Q: The target is the regulatory protein CsrD from Enterobacteriaceae, possibly just one domain of it: MRWRTLIEQMLSRGGPRIYQKPAVMKNGNVHHRELMCRIFDGTEEVISAEYLPMVLQFGLSEEYDRQQITRLIPFLSFWPEENLALQVTVESLIRPRFQRWLRDTLRKVRISGEILLG

The starting binder is a nanobody, numbered sequentially along its chain: QVQLVESGGGLVQAGGSLRLSCAASGFTYPIPLTAWYRQAPGKEREWVAAIKNTGGRTRYADSVKGRFTISRDNAKNTVYLQMNSLKPEDTAVYYCNVDELRGRLTAESYWGQGTQVTVSA

The two are predicted to dock like this:
């Protein structure tokens, strides 16, 4: 199946491409950064709204979310004060094993900003 | 046009050393940071080390602190990973990654093809 191949290839390569978009206040200052993920299919980028339902359907949500967060670690290690909004699946957020892993991972980078999970 | 090429992998005995290189080409503006990741068979890719383009500040995963050193040669546009006191647990394919997560534009994510490191007991 085209969708399964695309998603499994993305996971084998260390997760999605991660983009950031600043959310700017009226005074021009950045309030937080929204993180958006995309997959490249060889021709076009596929937005998460299109591929996440397939990630869920294939039971790959936890692996996907772990890889997404792993890609952020070097950024967070250098800019722990940044306020970030991350998209994390409900399937991952409700699992105690994932919750512990996430807490431990974020503690190691000593973040001081806010991390919003959605 | 943008390319990252890893090299320097190989087979080494435990306690040994290897130096990996990540040569970057096709970039026309400053890259905020370069990172090394690794992936052992059957495991998820994990972060190893990162270096900022400006100032040369470095960060390491706890599992490699004190054994690995990341550095940058701006003249060669190359990032190195010096790996000392290697353990069998360090066996993996090592990947170089450039990610512009702090930029104001759509970030580009670039990966190399990987270089195999095998540490025998």

A: However plausible they seem, all the structures and binding effects here are computed, and none is measured.

Q: The first round makes Leu33Asn in the binder's CDR1, where leucine rests against the target's Pro74, Phe78 and Trp79. What happens?

A: Computed binding goes down sharply, and the variant cannot be placed reliably on the target. That proline and those aromatic rings form a hydrophobic patch, which probably offers a polar amide little in return for shedding its water. The starting design remains the template for further substitutions.

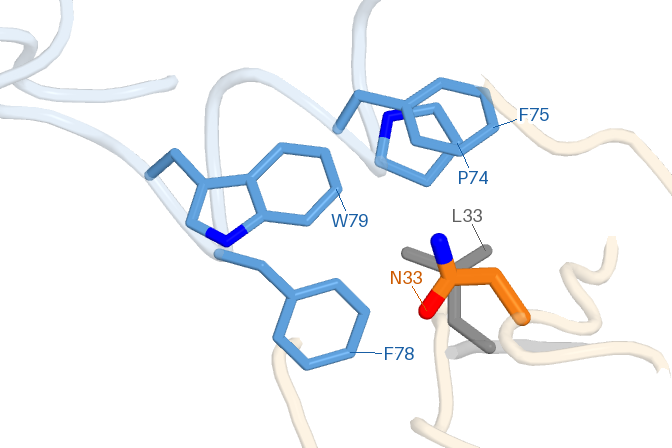
Leu33Asn beside the target's Pro74, Phe75, Phe78 and Trp79, with the old side chain gray, the new one orange and target residues blue. The close-ups each come from a single predicted structure, whose polar contacts are dashed; the discussion ignores those that don't recur across predictions.

Q: Ala50 in the binder's CDR2 touches the target's Phe78. How does Ala50Leu fare?

A: It is far inferior by the score, with no dependable binding mode. Leucine suits an aromatic neighbor chemically, so the likely trouble is size: alanine may already fill the available space.

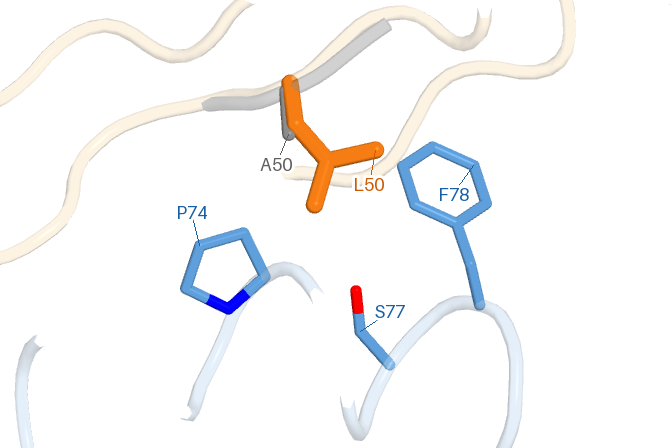
Ala50Leu overlaid on the earlier pose, with the target's Pro74, Ser77 and Phe78.

Q: Also in CDR2, Lys52 lies against the target's Phe78 and Trp79. What does Lys52Leu do?

A: This variant is predicted to bind more tightly and becomes the template. Leu52 touches the same rings, and the binder's Trp47 gains contact with the target's Ser77. Leucine presumably supplies the nonpolar surface that lysine's stem provided, without bringing a charge to a hydrophobic patch.

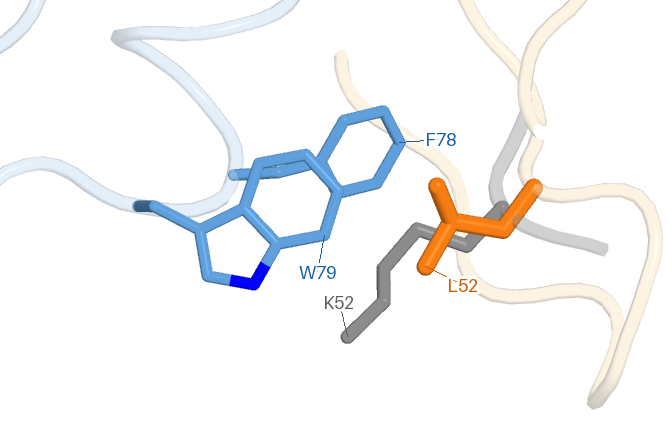
Lys52Leu next to the target's Phe78 and Trp79.

Q: The binder's Arg59, in CDR2, hydrogen-bonds to the backbone of the target's Ser77 and leans on Ser77 and Phe78. What about Arg59Tyr?

A: It is expected to reduce affinity greatly, so Arg59 stays. No trustworthy complex emerges. A rigid ring may be unable to reproduce the way flexible arginine lies along the surface while donating a hydrogen bond.

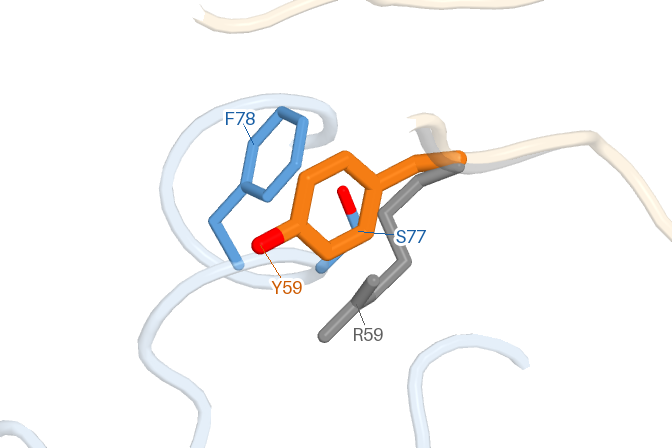
Arg59Tyr overlaid on the earlier pose, near the target's Ser77 and Phe78.

Q: The next round combines Asn53Tyr in CDR2 with Asp99His, Leu105Asp and Ala107Met in CDR3. Asn53 has no consistent partner, Asp99 forms a salt bridge with the target's Arg71, Leu105 touches its Gln20, and Ala107 makes a backbone hydrogen bond with its Ile18. What is the result?

A: Computed binding goes up, and all four substitutions enter the template. His99 trades the salt bridge for contact with the target's Phe75. Met107 also reaches that ring while keeping the bond to Ile18. Asp105 still touches Gln20 and adds a backbone-to-backbone hydrogen bond with it, while Tyr53 finds no lasting partner.

Elsewhere, the binder's Ser109 loses its hydrogen bond to the target's Arg71, and the binder's Lys65 comes near the target's similarly charged Arg110. Covering Phe75 and pairing with the strand at Ile18 to Gln20 plausibly outweigh these costs, though no single substitution can take the credit.

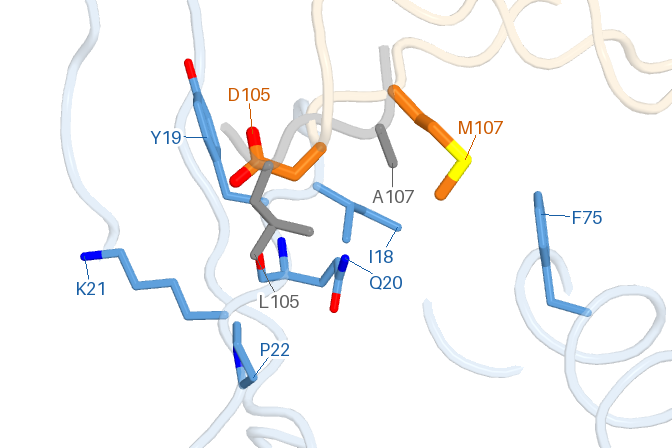
Ala107Met and Leu105Asp with the target's Ile18, Tyr19, Gln20 and Phe75.

Q: In this template, Arg102 of CDR3 sits near another positive charge, the target's Arg17. How does Arg102Asn compare?

A: It is predicted to bind more weakly and is not kept. Asn102 makes no persistent contact, although the binder's Ser109 regains its bond to the target's Arg71. Removing the repulsion is apparently not enough; a short polar side chain may offer this site too little.

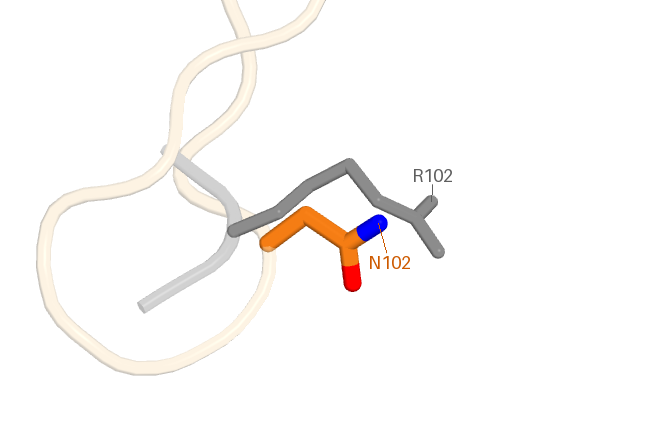
Arg102Asn with the old binder overlaid on the new pose, and no target residue near enough to be drawn.

Q: The binder's His99 rests on the target's Phe75. What comes of His99Ile?

A: The variant is far inferior by the score, and its position on the target is uncertain. Hydrophobicity alone does not seem sufficient here. A flat, partly polar ring may fit beside Phe75 in a way that branched isoleucine cannot.

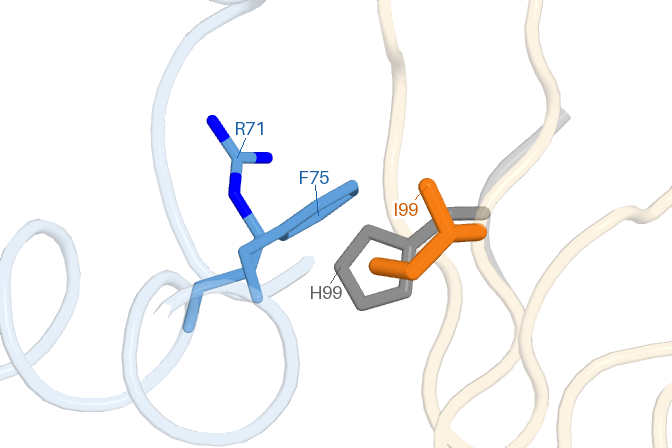
His99Ile near the target's Arg71 and Phe75.

Q: And Thr106Pro, where the CDR3 threonine touches the target's Tyr19?

A: Computed binding drops steeply, leaving no credible pose. Position 106 lies between the binder residues whose backbones bond to the target's Gln20 and Ile18. Proline restricts the backbone and lacks an amide hydrogen, so it probably distorts that pairing.

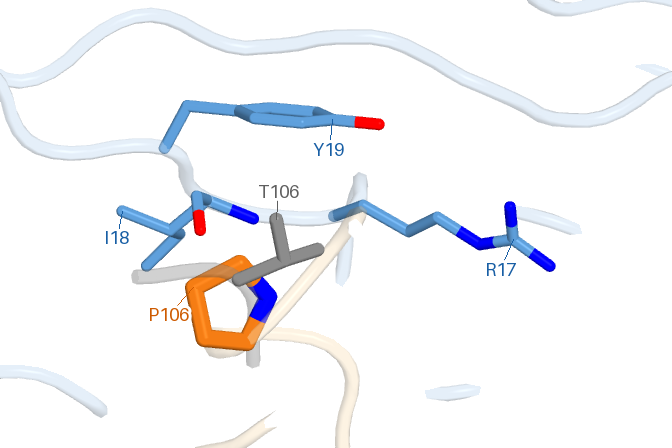
Thr106Pro overlaid on the earlier pose, beside the target's Arg17, Ile18 and Tyr19.

Q: Now Leu33Tyr comes with Thr106Ile, Glu108Gln and Ser109Glu in CDR3. On the target, Leu33 covers Pro74, Phe75 and Phe78, Thr106 touches Tyr19, Glu108 forms a salt bridge with Arg17, and Ser109 grazes Arg13, Gly14 and Arg71. How does the set do?

A: It is expected to reduce affinity substantially, and the template stands. Tyr33 keeps Pro74 and Phe75 but exchanges Phe78 for Trp79. Ile106 and Gln108 both touch Tyr19, and Glu109 gains a salt bridge with Arg71. The bridge to Arg17 is gone, as is the contact between the binder's Trp111 and the target's Gly14. Losing that bridge or crowding position 33 could be responsible, but the effects cannot be separated.

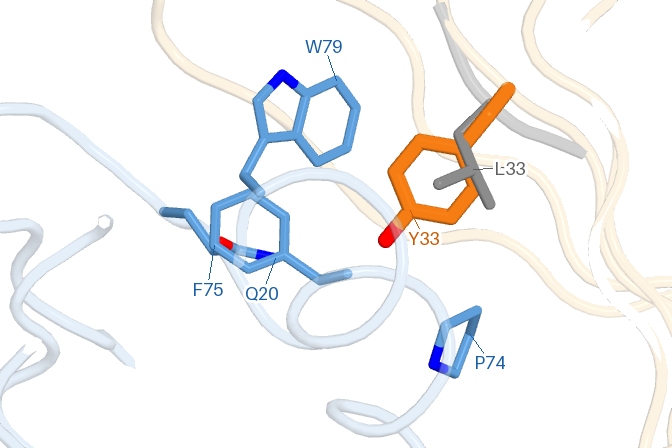
Leu33Tyr with the target's Gln20, Pro74, Phe75 and Trp79, the old binder overlaid on the new pose.

Q: Back at the binder's Arg59, which holds the target's Ser77 backbone and touches Phe78, what does Arg59Phe give?

A: Predicted binding is much weaker. The nanobody adopts a different pose, with Phe59 against the target's Val90. Phenylalanine's side chain cannot donate the hydrogen bond, and the similar result with tyrosine suggests that arginine helps anchor the original orientation.

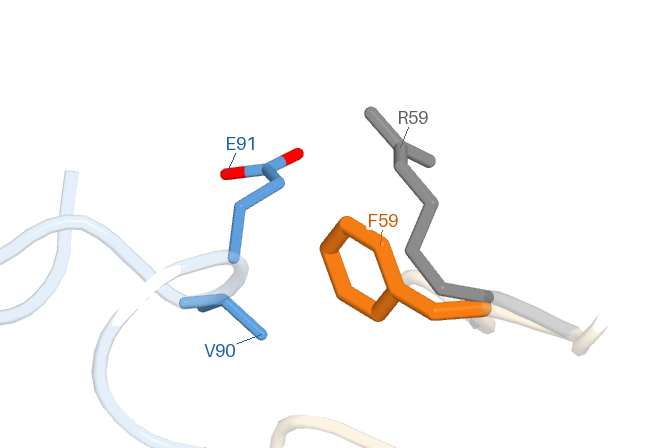
Arg59Phe with the target's Val90 and Glu91, the old binder overlaid on the new pose.

Q: Another round joins Leu33Ala, Leu52Ser, Arg57Leu and Arg102His. The two leucines together cover the target's Pro74, Phe75, Phe78 and Trp79, Arg57 of CDR2 touches its Phe78, and Arg102 is near its Arg17. What follows?

A: The combination is inferior by the score and is set aside. The pose shifts: Ala33 retains only Phe75, Ser52 and Leu57 touch Phe78, and His102 just brushes the target's Arg33, Trp79 and Glu82. The binder's Ala35 and His99 pick up contacts, but its Arg59 loses the bond to the target's Ser77, and its Tyr37 leaves the target's Thr70. Shrinking both leucines may loosen the fit, although neither change is isolated.

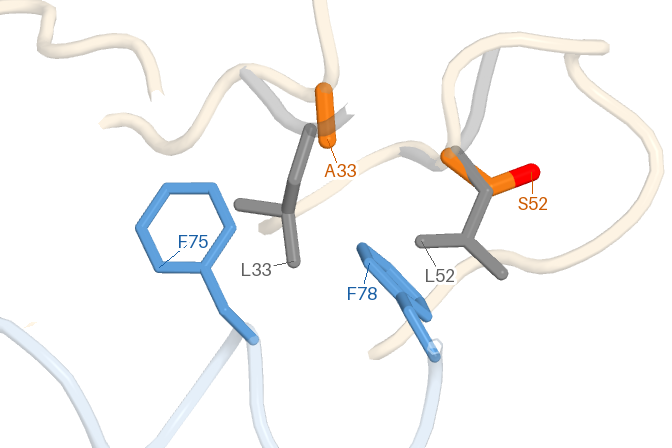
Leu33Ala and Leu52Ser with the target's Phe75 and Phe78, the old binder overlaid on the new pose.

Q: What if Leu52Ser comes with Arg57Tyr, Ser109Arg and Tyr110Phe? The binder's Leu52 touches the target's Phe78 and Trp79, and Arg57 touches Phe78. In CDR3, Ser109 skims the target's Arg13, Gly14 and Arg71, and Tyr110 skims Arg13.

A: Computed binding goes down a long way, and no convincing complex forms. Serine removes nonpolar surface, while Arg109 would bring positive charge toward target arginines. Either could hurt, but there are no reliable contacts to show which substitution matters.

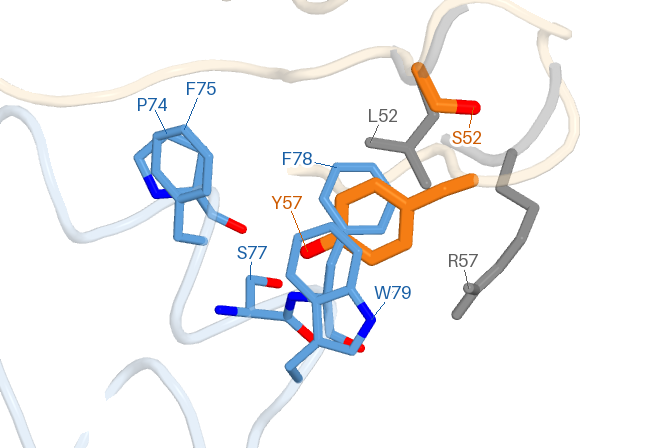
Arg57Tyr and Leu52Ser overlaid on the earlier pose, with the target's Pro74, Phe75, Ser77, Phe78 and Trp79.

Q: The binder's Arg102 still sits near the target's Arg17. What is the effect of Arg102Ile?

A: It is expected to enhance affinity, and the variant takes over as the template. Ile102 settles against Arg17. Asparagine also removes the charge yet scores below arginine, so the gain probably depends on the added packing, perhaps along the nonpolar stem of Arg17.

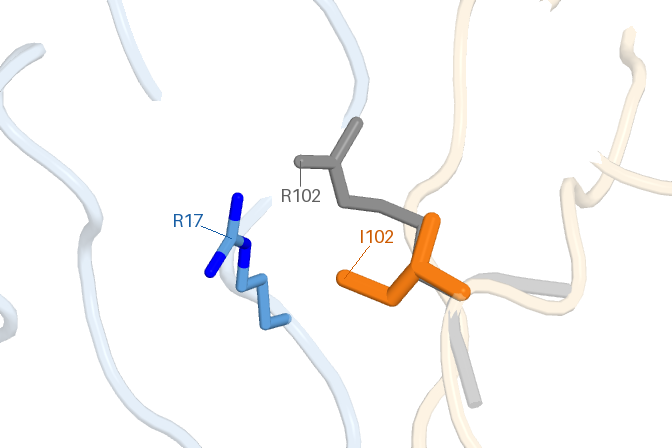
Arg102Ile beside the target's Arg17.

Q: Ala35, in the binder's CDR1, makes only glancing contact with the target's Pro74. How does Ala35Val turn out?

A: It is predicted to bind far more weakly, without a well-defined pose, so alanine stays. So light a contact hardly explains the loss. Valine's branches may crowd the interface or neighboring binder side chains.

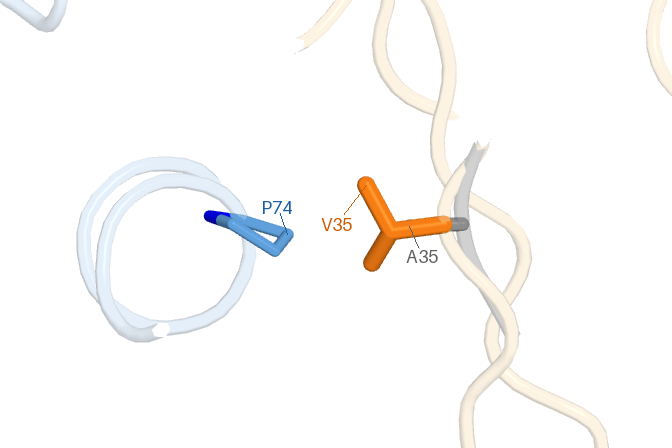
Ala35Val overlaid on the earlier pose, near the target's Pro74.

Q: The binder's Asp105 hydrogen-bonds to the target's Gln20, including backbone to backbone. What does Asp105Tyr change?

A: Computed binding is about level, and the template keeps aspartate. Tyr105 preserves the backbone bond and gives up the other hydrogen bonding, lying against the target's Gln20 and Pro22 instead. The backbone pairing may matter more here than the side chain.

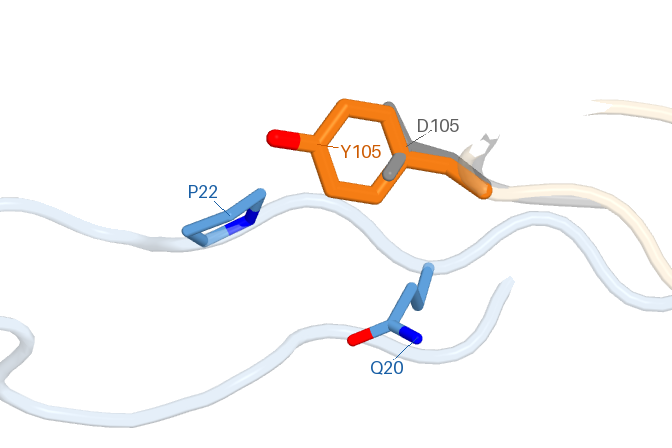
Asp105Tyr with the target's Gln20 and Pro22.

Q: Consider Ile51Asp, Arg57Ile, His99Met and Glu108Lys together. In CDR2, Ile51 grazes the target's Phe78 and Arg57 rests on it. In CDR3, His99 touches the target's Phe75, and Glu108 forms salt bridges with its Arg13 and Arg17. What is the outcome?

A: The set is far inferior by the score and yields no reliable placement. Reversing the charge at 108 would turn attraction into repulsion, and aspartate at the usually inward-facing position 51 could unsettle the nanobody's fold. Both are inferences, since the four changes come together.

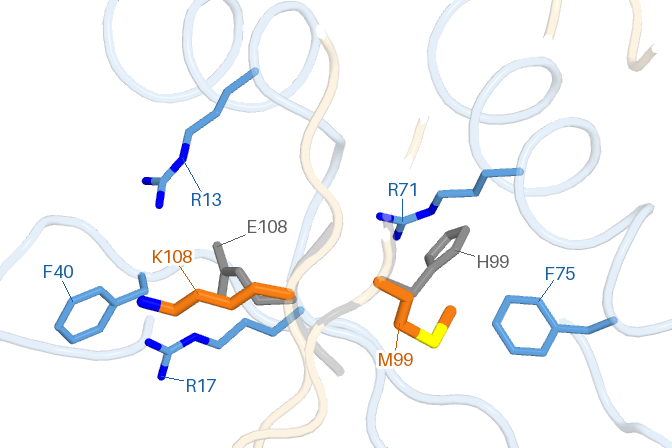
His99Met and Glu108Lys overlaid on the earlier pose, with the target's Arg13, Arg17, Arg71 and Phe75.

Q: Which design is best overall?

A: The template carrying Lys52Leu, Asn53Tyr, Asp99His, Arg102Ile, Leu105Asp and Ala107Met, which is predicted to bind far more tightly than the start, with a confidently modelled interface: QVQLVESGGGLVQAGGSLRLSCAASGFTYPIPLTAWYRQAPGKEREWVAAILYTGGRTRYADSVKGRFTISRDNAKNTVYLQMNSLKPEDTAVYYCNVHELIGRDTMESYWGQGTQVTVSA

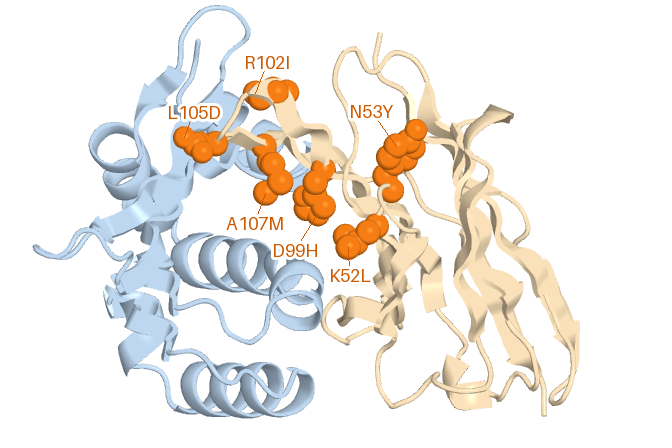
The whole final complex, with the target pale blue, the binder pale orange and side chains that differ from the start as orange spheres.

Q: What does this target want from a binder?

A: The predictions favor close-fitting cover over the target's Pro74, Phe75, Phe78 and Trp79. The binder supplies it with leucines at 33 and 52, histidine at 99 and methionine at 107, while positions 35 and 50 do best staying alanine. Its Arg59 holds the target's Ser77 backbone, and its framework Tyr37 and Trp47 lie along the helix around the target's Pro74.

At the target's strand from Arg17 to Gln20, the predictions favor backbone pairing through binder positions 105 and 107, with either aspartate or tyrosine at 105, and nonpolar isoleucine at 102. In the final model, the binder's acidic Glu108 meets the target's Arg13 and Arg17, and its Glu44 and Asp62 meet the target's Arg66 and Arg110, though none of these pairings is tested alone.

The predictions argue against asparagine at binder positions 33 and 102, extra bulk at 35 and 50, aromatic rings at 59, isoleucine at 99 and proline at 106. More tentatively, since the evidence comes from combined substitutions, they also disfavor shrinking Leu52 or adding positive charge at 108 or 109, near the target's arginines.